# Side-chain swaps in a minibinder against a PRELI/MSF1 domain-containing protein

The starting design, a helical minibinder of 69 residues, sat mainly against β-strands of a PRELI/MSF1 domain-containing protein from Rhabditida. All structures and binding outcomes were computed, and none was measured.

Target: MRLWESPSHVFPYSFEQVAAAFWDRYPNSKAQHILSEDVIERRIEGDQIITKKLIVKKGATFMKSVPRWMSKLANIQVVPTLEESIYDRETRTLTTYTRNISCISMVNVHERCVYKPNESRWGESGIIPEQRTNLERAVWVDVNYGRINSLIERFLVMSFRKSVKKTVIGLTEKLEEKLVI

Starting design: MKKLKKLLRKIFGKKTAKKILKIVIKLGKKYLKSGDEKKFRKKLADKLFAVDDETIDKIVKVAVKEFKK

Predicted structure:
């Protein structure tokens, strides 16, 4: 199994703005592979809002350049994923866990995102610290395909790294839309 | 630390095991040295969010033994 952690990304928006945009991030121009997004559970536990979504993604979007010996993975038409998000008003954090819920005997991709305020330096009189939000992203990839598990894991991590760039652009697009409106 | 390194290599492979070993050692110095096994497990499980509880328990059991030496 293989771990990849992204470099921290900083959005020039408050935590509350980013969290709101996250909940409504689809549709956007960088997320054409999203077939459906459905809230299957939402509950409030103290200062936390816990949301579970079923997000169905196109399988072939990242698999069109897959080597032919990975043909079972290339034939996957749809990838149902479960996203659990935990919005904590007290700690001002949004933590998300996303995992595929099909093909779990062969491939497991587990993602965690943590959104939290960038600690602005307090002390400039008359100037409100620039509100910024840090995003930290990590993914675990576990492949039980057979003889080439590590090679498939490396390929899936690289595909995930490419998709992360698009995800950040898509969320920024949504943030800009909300502020205009 | 040989048993811990060997276990982590089996679970994660060579490169990832190296990263996780550093994390286990850091958390062990902070929490196992003071005997706070519950907090050690909690912090480790947070980092290893894709790893099942049985495997985490194996890692914790080996780590506790290595830090008692």
């Amino acid at each position: 199994m293989r771990l990849w952690e992204s470099p921290s990304h900083v959005f020039p928006y408050s935590f509350e703005q980013v969290a709101a945009a996250f909940w409504d991030r689809y549709p956007n121009s960088k997320a054409q592979h999203i077939l459906s997004e459905d809230v299957i559970e939402r509950r409030i536990e103290g200062d936390q809002i816990i949301t579970k979504k079923l997000i169905v993604k196109k399988g072939a979007t990242f698999m069109k350049s897959v080597p032919r010996w990975m043909s079972k993975l290339a034939n996957i038409q749809v990838v149902p994923t479960l996203e659990e998000s935990i919005y904590d008003r007290e700690t001002r954090t949004l933590t998300t866990y996303t995992r595929n819920i099909s093909c779990i005997s062969m491939v497991n991709v587990h993602e965690r995102c943590v959104y939290k305020p960038n600690e602005s330096r307090w002390g400039e009189s008359g100037i409100i610290p620039e509100q910024r939000t840090n995003l930290e992203r990590a993914v675990w990839v576990d492949v039980n395909y057979g003889r080439i598990n590590s090679l498939i894991e490396r390929f899936l991590v690289m595909s995930f790294r490419k998709s992360v760039k698009k995800t950040v652009i898509g969320l920024t697009e949504k943030l800009e839309e909300k502020l205009v409106i | 630390m040989k048993k811990l390194k060997k276990l982590l290599r089996k679970i994660f492979g060579k490169k990832t095991a190296k990263k996780i070993l550093k994390i286990v050692i850091k958390l062990g110095k902070k929490y196992l040295k003071s005997g706070d096994e519950k907090k050690f497990r909690k912090k480790l499980a947070d980092k290893l969010f894709a790893v099942d509880d049985e495997t985490i328990d194996k890692i914790v059991k080996v780590a506790v033994k290595e830090f008692k030496k």

Binder residues Phe12, Thr16, Ile20, Leu48 and Ala50 gathered around target Trp140, while binder Phe49 reached from a loop across the strands. Swaps below refer to the binder, and target residues are marked as such.

1. In p.Asp46Glu/p.Asp53Gln/p.Glu54Lys, only Asp46 of helix 3 had held a steady contact, a backbone hydrogen bond to target Arg112. The mutant appeared to leave predicted affinity much higher and became the working design. Glu46 packed against that arginine, perhaps through its longer reach, while the helix 4 swaps removed negative charge without making contact. No single swap could be credited.

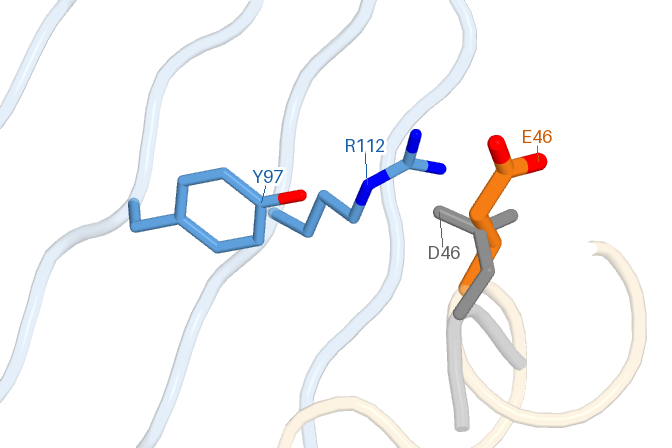
Position 46 in p.Asp46Glu near target Tyr97 and Arg112, with the old side chain gray, the new one orange and target residues blue. Each close-up shows one of several predicted models, with close polar atoms joined by dashes; the text goes by what most predictions agree on, which may be fewer bonds.

2. Before p.Ile23Gln/p.Glu46Gln/p.Phe49Met, Ile23 grazed target Leu3 and Glu5, Glu46 met target Arg112, and Phe49 covered target Tyr97, His110 to Arg112 and Ala138 to Trp140. Predicted affinity was similar, so the working design stood. Both glutamines made only glancing contact, but Met49 lay against target Leu3, Glu5, Arg112 and Ala138. A flexible nonpolar chain could apparently substitute for the ring here.

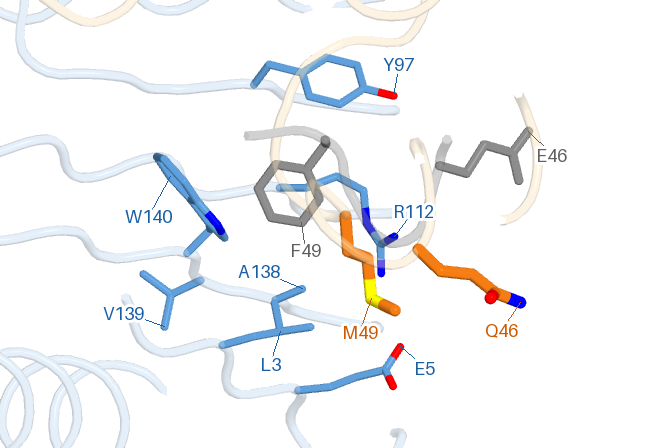
p.Phe49Met and p.Glu46Gln near target Leu3, Glu5, Arg112 and Trp140.

3. The mutant p.Phe12Asp/p.Leu48Ile/p.Ala50Ser changed three neighbors of target Trp140, of which Phe12 also touched target Met1 and Ala50 target His110. Its computed binding outlook was strongly negative. No reliable pose emerged, possibly because charged and polar groups suited this nonpolar cluster poorly.

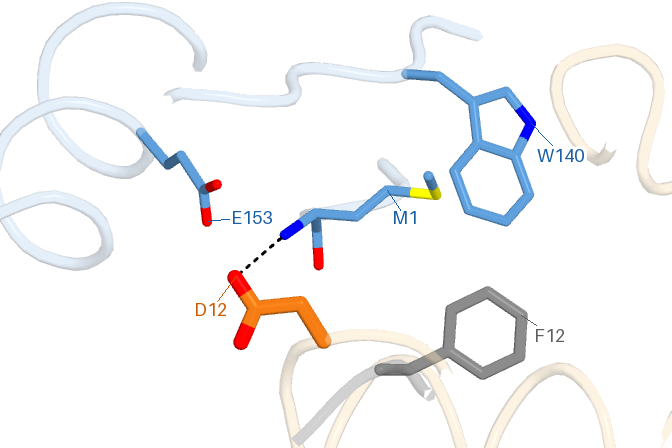
p.Phe12Asp near target Met1, Trp140 and Glu153.

4. In p.Phe12Asn/p.Lys47Met/p.Phe49Met, both phenylalanines on target Trp140 were replaced, as was Lys47, which formed a salt bridge with target Glu5 and a backbone hydrogen bond to the tryptophan. This amounted to a predicted downgrade. Asn12 hydrogen-bonded to target His110, and Met47 kept neither bond. Since Met49 had been tolerated earlier, the losses at 12 and 47 were the likelier causes.

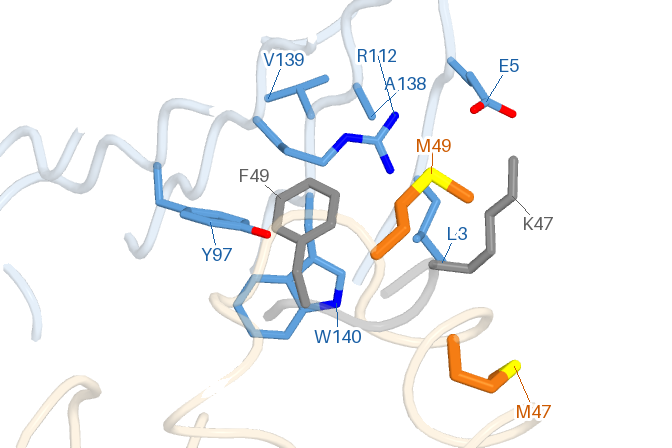
p.Phe49Met and p.Lys47Met near target Glu5, Arg112 and Trp140.

5. The swaps p.Phe12Met/p.Phe49Ala/p.Ala50Leu altered the helix 1 contact with target Met1 and Trp140 and two loop residues on the strands. They seemed to leave predicted affinity lower. Ala49 made no steady contact and Leu50 took over much of its patch, but Met12 and Leu48 were both off target Trp140. Moving the bulk along the loop apparently compensated only in part.

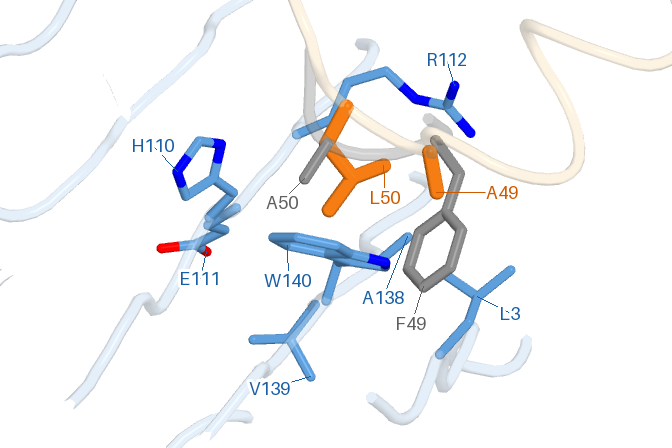
p.Ala50Leu and p.Phe49Ala near target His110, Arg112 and Trp140, with the old binder laid onto the new pose.

6. Before p.Lys15Glu/p.Ile20Val, both in helix 2, Lys15 lay near the like-charged target Arg2 and Ile20 rested on target Trp140. Predicted affinity was higher, and this mutant became the working design. The pose shifted, Glu15 formed a salt bridge with target Arg2, and Glu46 gained one with target Arg112. Val20 only brushed the tryptophan, so turning repulsion into attraction was the more plausible explanation.

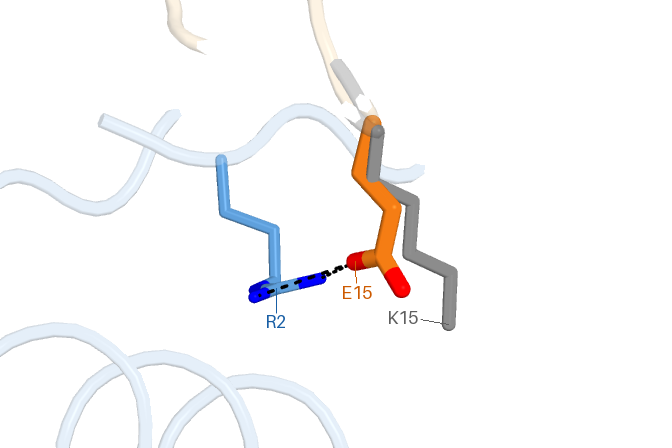
p.Lys15Glu beside target Arg2.

7. The mutant p.Arg9Tyr/p.Asp52Lys/p.Val60Ala changed helix 1, the loop and helix 4 at sites without steady target contact. Its computed binding outlook was positive, and it was carried forward as the working design. The new residues also stayed off the target, although binder Val51 now packed on target Trp140. An indirect effect on the loop was possible, but the contacts did not establish one.

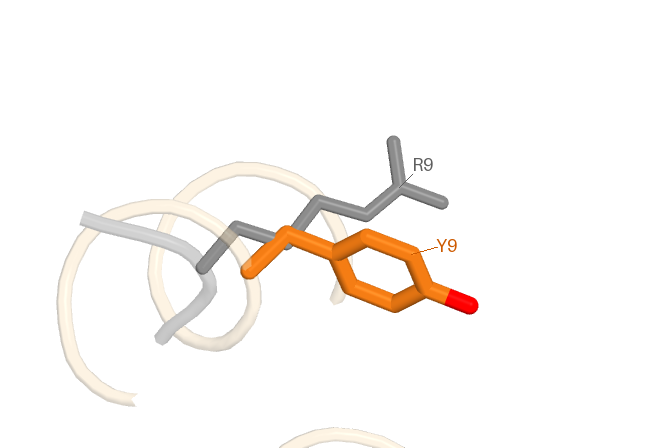
p.Arg9Tyr, with no target residue close enough to be drawn.

8. In p.Ile23Val/p.Phe49Leu/p.Val51Pro, the old residues had grazed target Leu3 and Glu5, spanned the strands, and packed on target Met1 and Trp140, respectively. The result was a large predicted downgrade. Leu49 covered less of the strands, Pro51 left the tryptophan, and the shifted pose lost the binder's links to target Met1 and Arg2. Proline may have distorted the loop.

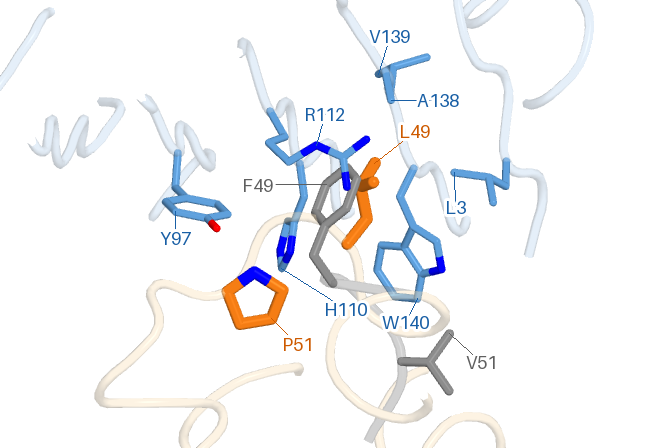
p.Phe49Leu and p.Val51Pro near target Tyr97, His110, Arg112 and Trp140.

9. The swaps p.Ile23Glu/p.Phe49Glu/p.Val51Trp revisited those sites, one peripheral and two on target Trp140. They appeared to leave predicted affinity far lower, and the binder could not be placed reliably. Burying a carboxylate at 49 and crowding position 51 were both plausible costs.

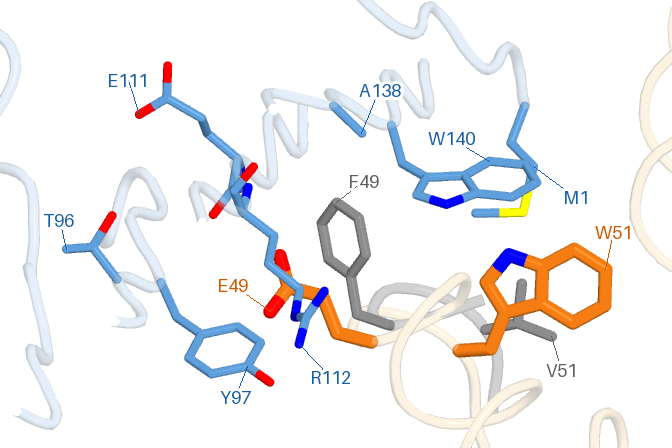
p.Phe49Glu and p.Val51Trp near target Met1, Tyr97 and Trp140, with the mutant laid onto the earlier design's pose.

10. Before p.Leu21Lys/p.Phe49Tyr/p.Ala50Val, Leu21 had no steady contact, Phe49 lay across the strands, and Ala50 touched target His110 and Trp140. Predicted affinity fell far below that of the working design. Tyr49 hydrogen-bonded to the backbone of target His110 and Arg112 but covered less surface, and binder Val20, Glu46 and Lys47 each lost a contact. The added bulk may have unseated the loop, or Lys21 may have disturbed the fold.

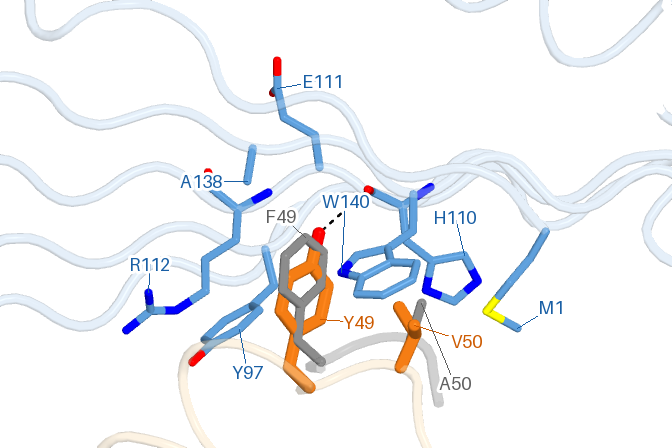
p.Phe49Tyr and p.Ala50Val near target Tyr97, His110, Arg112 and Trp140.

11. The mutant p.Glu15Trp/p.Leu48Ile/p.Phe49Tyr replaced the partner of target Arg2 and two loop residues on target Trp140. Its computed binding outlook was strongly negative. In a different pose, Ile48 kept the tryptophan contact, Tyr49 moved toward target Leu3 and Glu5, and Trp15 met target Asn144. Losing both the salt bridge and the ring's original seat probably contributed.

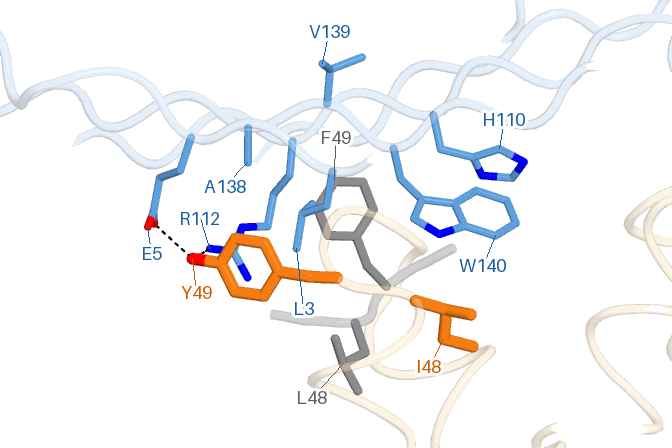
p.Phe49Tyr and p.Leu48Ile near target Leu3, Glu5, Arg112 and Trp140.

12. In p.Glu15Met/p.Lys47Ser, the old residues had formed salt bridges with target Arg2 and Glu5. The pair amounted to a predicted downgrade. Met15 merely skimmed the arginine, and Ser47 kept only the backbone bond to target Trp140. With the loop largely still in place, the result suggested that one or both charge pairs mattered.

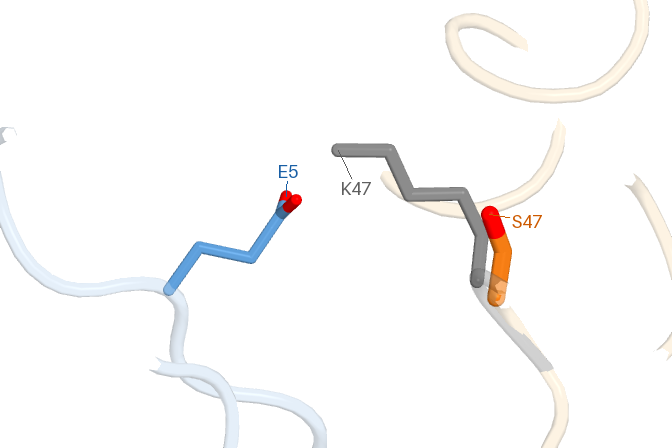
p.Lys47Ser beside target Glu5.

13. The swaps p.Glu15Asp/p.Glu46Ala/p.Lys47Glu changed the partners of target Arg2, Arg112 and Glu5. They seemed to leave predicted affinity lower. Asp15 preserved its salt bridge, and Ala46 made only a backbone bond to target Arg112. Glu47 took over pairing with that arginine but lay near target Glu5, where repulsion probably replaced attraction.

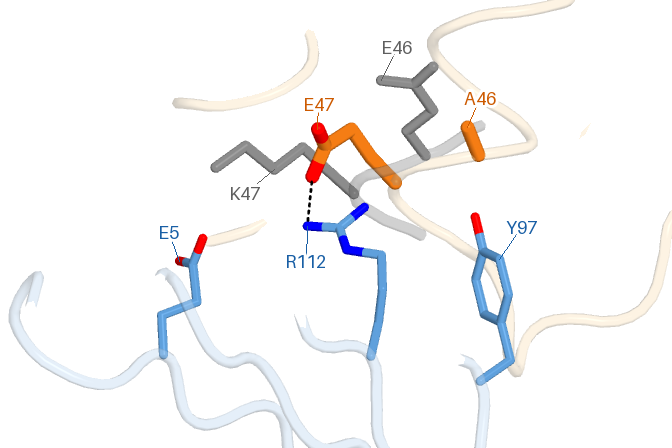
p.Lys47Glu and p.Glu46Ala near target Glu5, Tyr97 and Arg112.

14. Before p.Lys47Tyr/p.Phe49Tyr/p.Ala50Asn, all three residues contacted target Trp140, and Lys47 also paired with target Glu5. Predicted affinity was far lower, with no dependable pose. Removing the charge while adding polar groups to the loop's packing face may have been responsible.

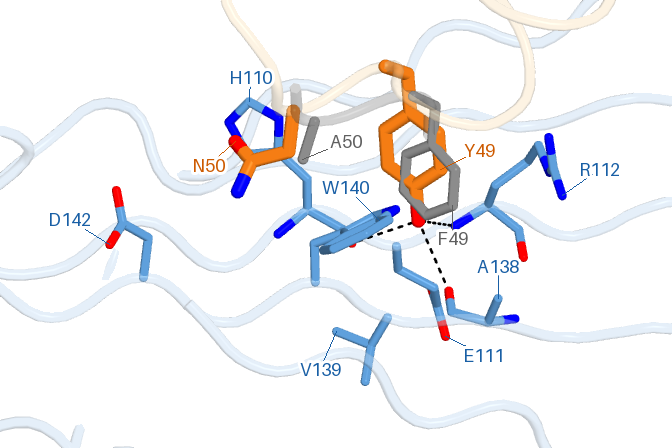
p.Phe49Tyr and p.Ala50Asn near target His110, Arg112 and Trp140.

15. The mutant p.Glu37Tyr/p.Lys52Pro/p.Gln53Lys altered helix 3, the loop and helix 4 at sites lacking steady target contact. Its computed binding outlook was strongly negative. The new residues made no steady contact either, leaving the drop unexplained, although Pro52 could have constrained the loop.

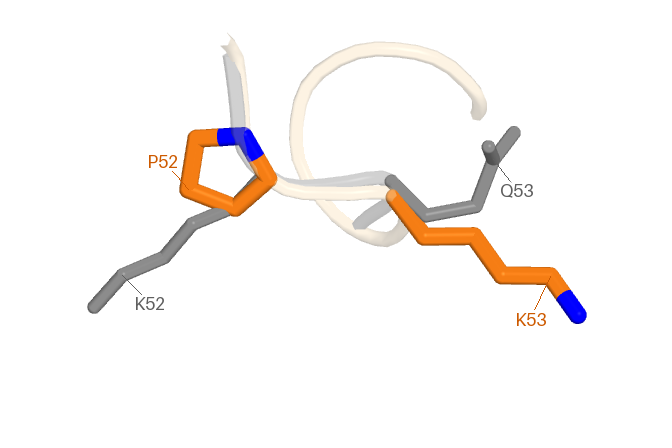
p.Lys52Pro and p.Gln53Lys, with no target residue close enough to be drawn.

16. In p.Phe12Asn/p.Leu48Val/p.Phe49His, three nonpolar residues on target Trp140 became smaller or more polar. This was a large predicted downgrade. The binder adopted another pose, with Asn12 and Val48 still on the tryptophan and His49 hydrogen-bonded to target Glu5 and Arg112. The polar contacts apparently did not repay the lost nonpolar packing.

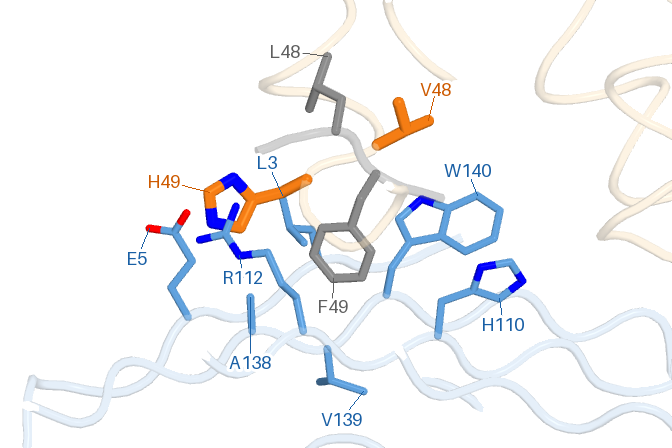
p.Phe49His and p.Leu48Val near target Glu5, Arg112 and Trp140.

The best design was mutant 7, which retained the swaps of mutants 1 and 6. It had a confidently modelled interface and was predicted to bind far better than the start.

Final design: MKKLKKLLYKIFGKETAKKVLKIVIKLGKKYLKSGDEKKFRKKLAEKLFAVKQKTIDKIAKVAVKEFKK

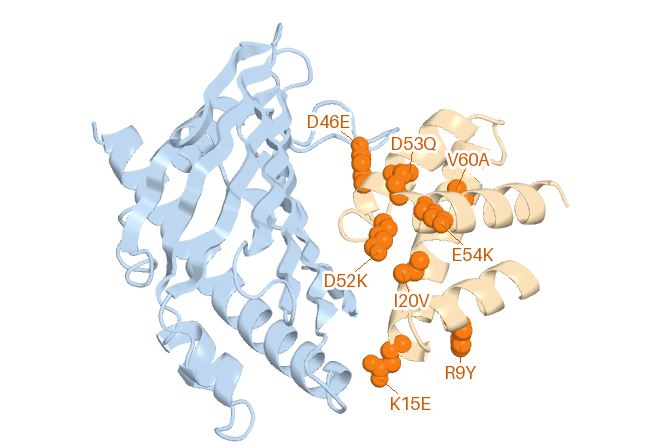
The whole final complex, with the target pale blue, the binder pale orange and side chains that differ from the start as orange spheres.

Because swaps always came in groups, preferences at single positions remained inferences. The predictions favored a largely nonpolar cluster around target Trp140, formed by binder Phe12, Thr16, Val20, Leu48, Phe49, Ala50 and Val51. Position 49 suited a large hydrophobic side chain, with phenylalanine covering the strands most broadly and methionine tolerated in one setting. Around this core they favored complementary charges: acids at binder 15 and 46 for target Arg2 and Arg112, and lysine at 47 for target Glu5. Binder Thr16 and Lys19 added hydrogen bonds to the backbone of target Met1 and Leu3.

The predictions disfavored mutants with polar residues at binder 12 or 49, including tyrosine at 49, along with those that enlarged Ala50, removed Lys47 or placed proline at 51 or 52.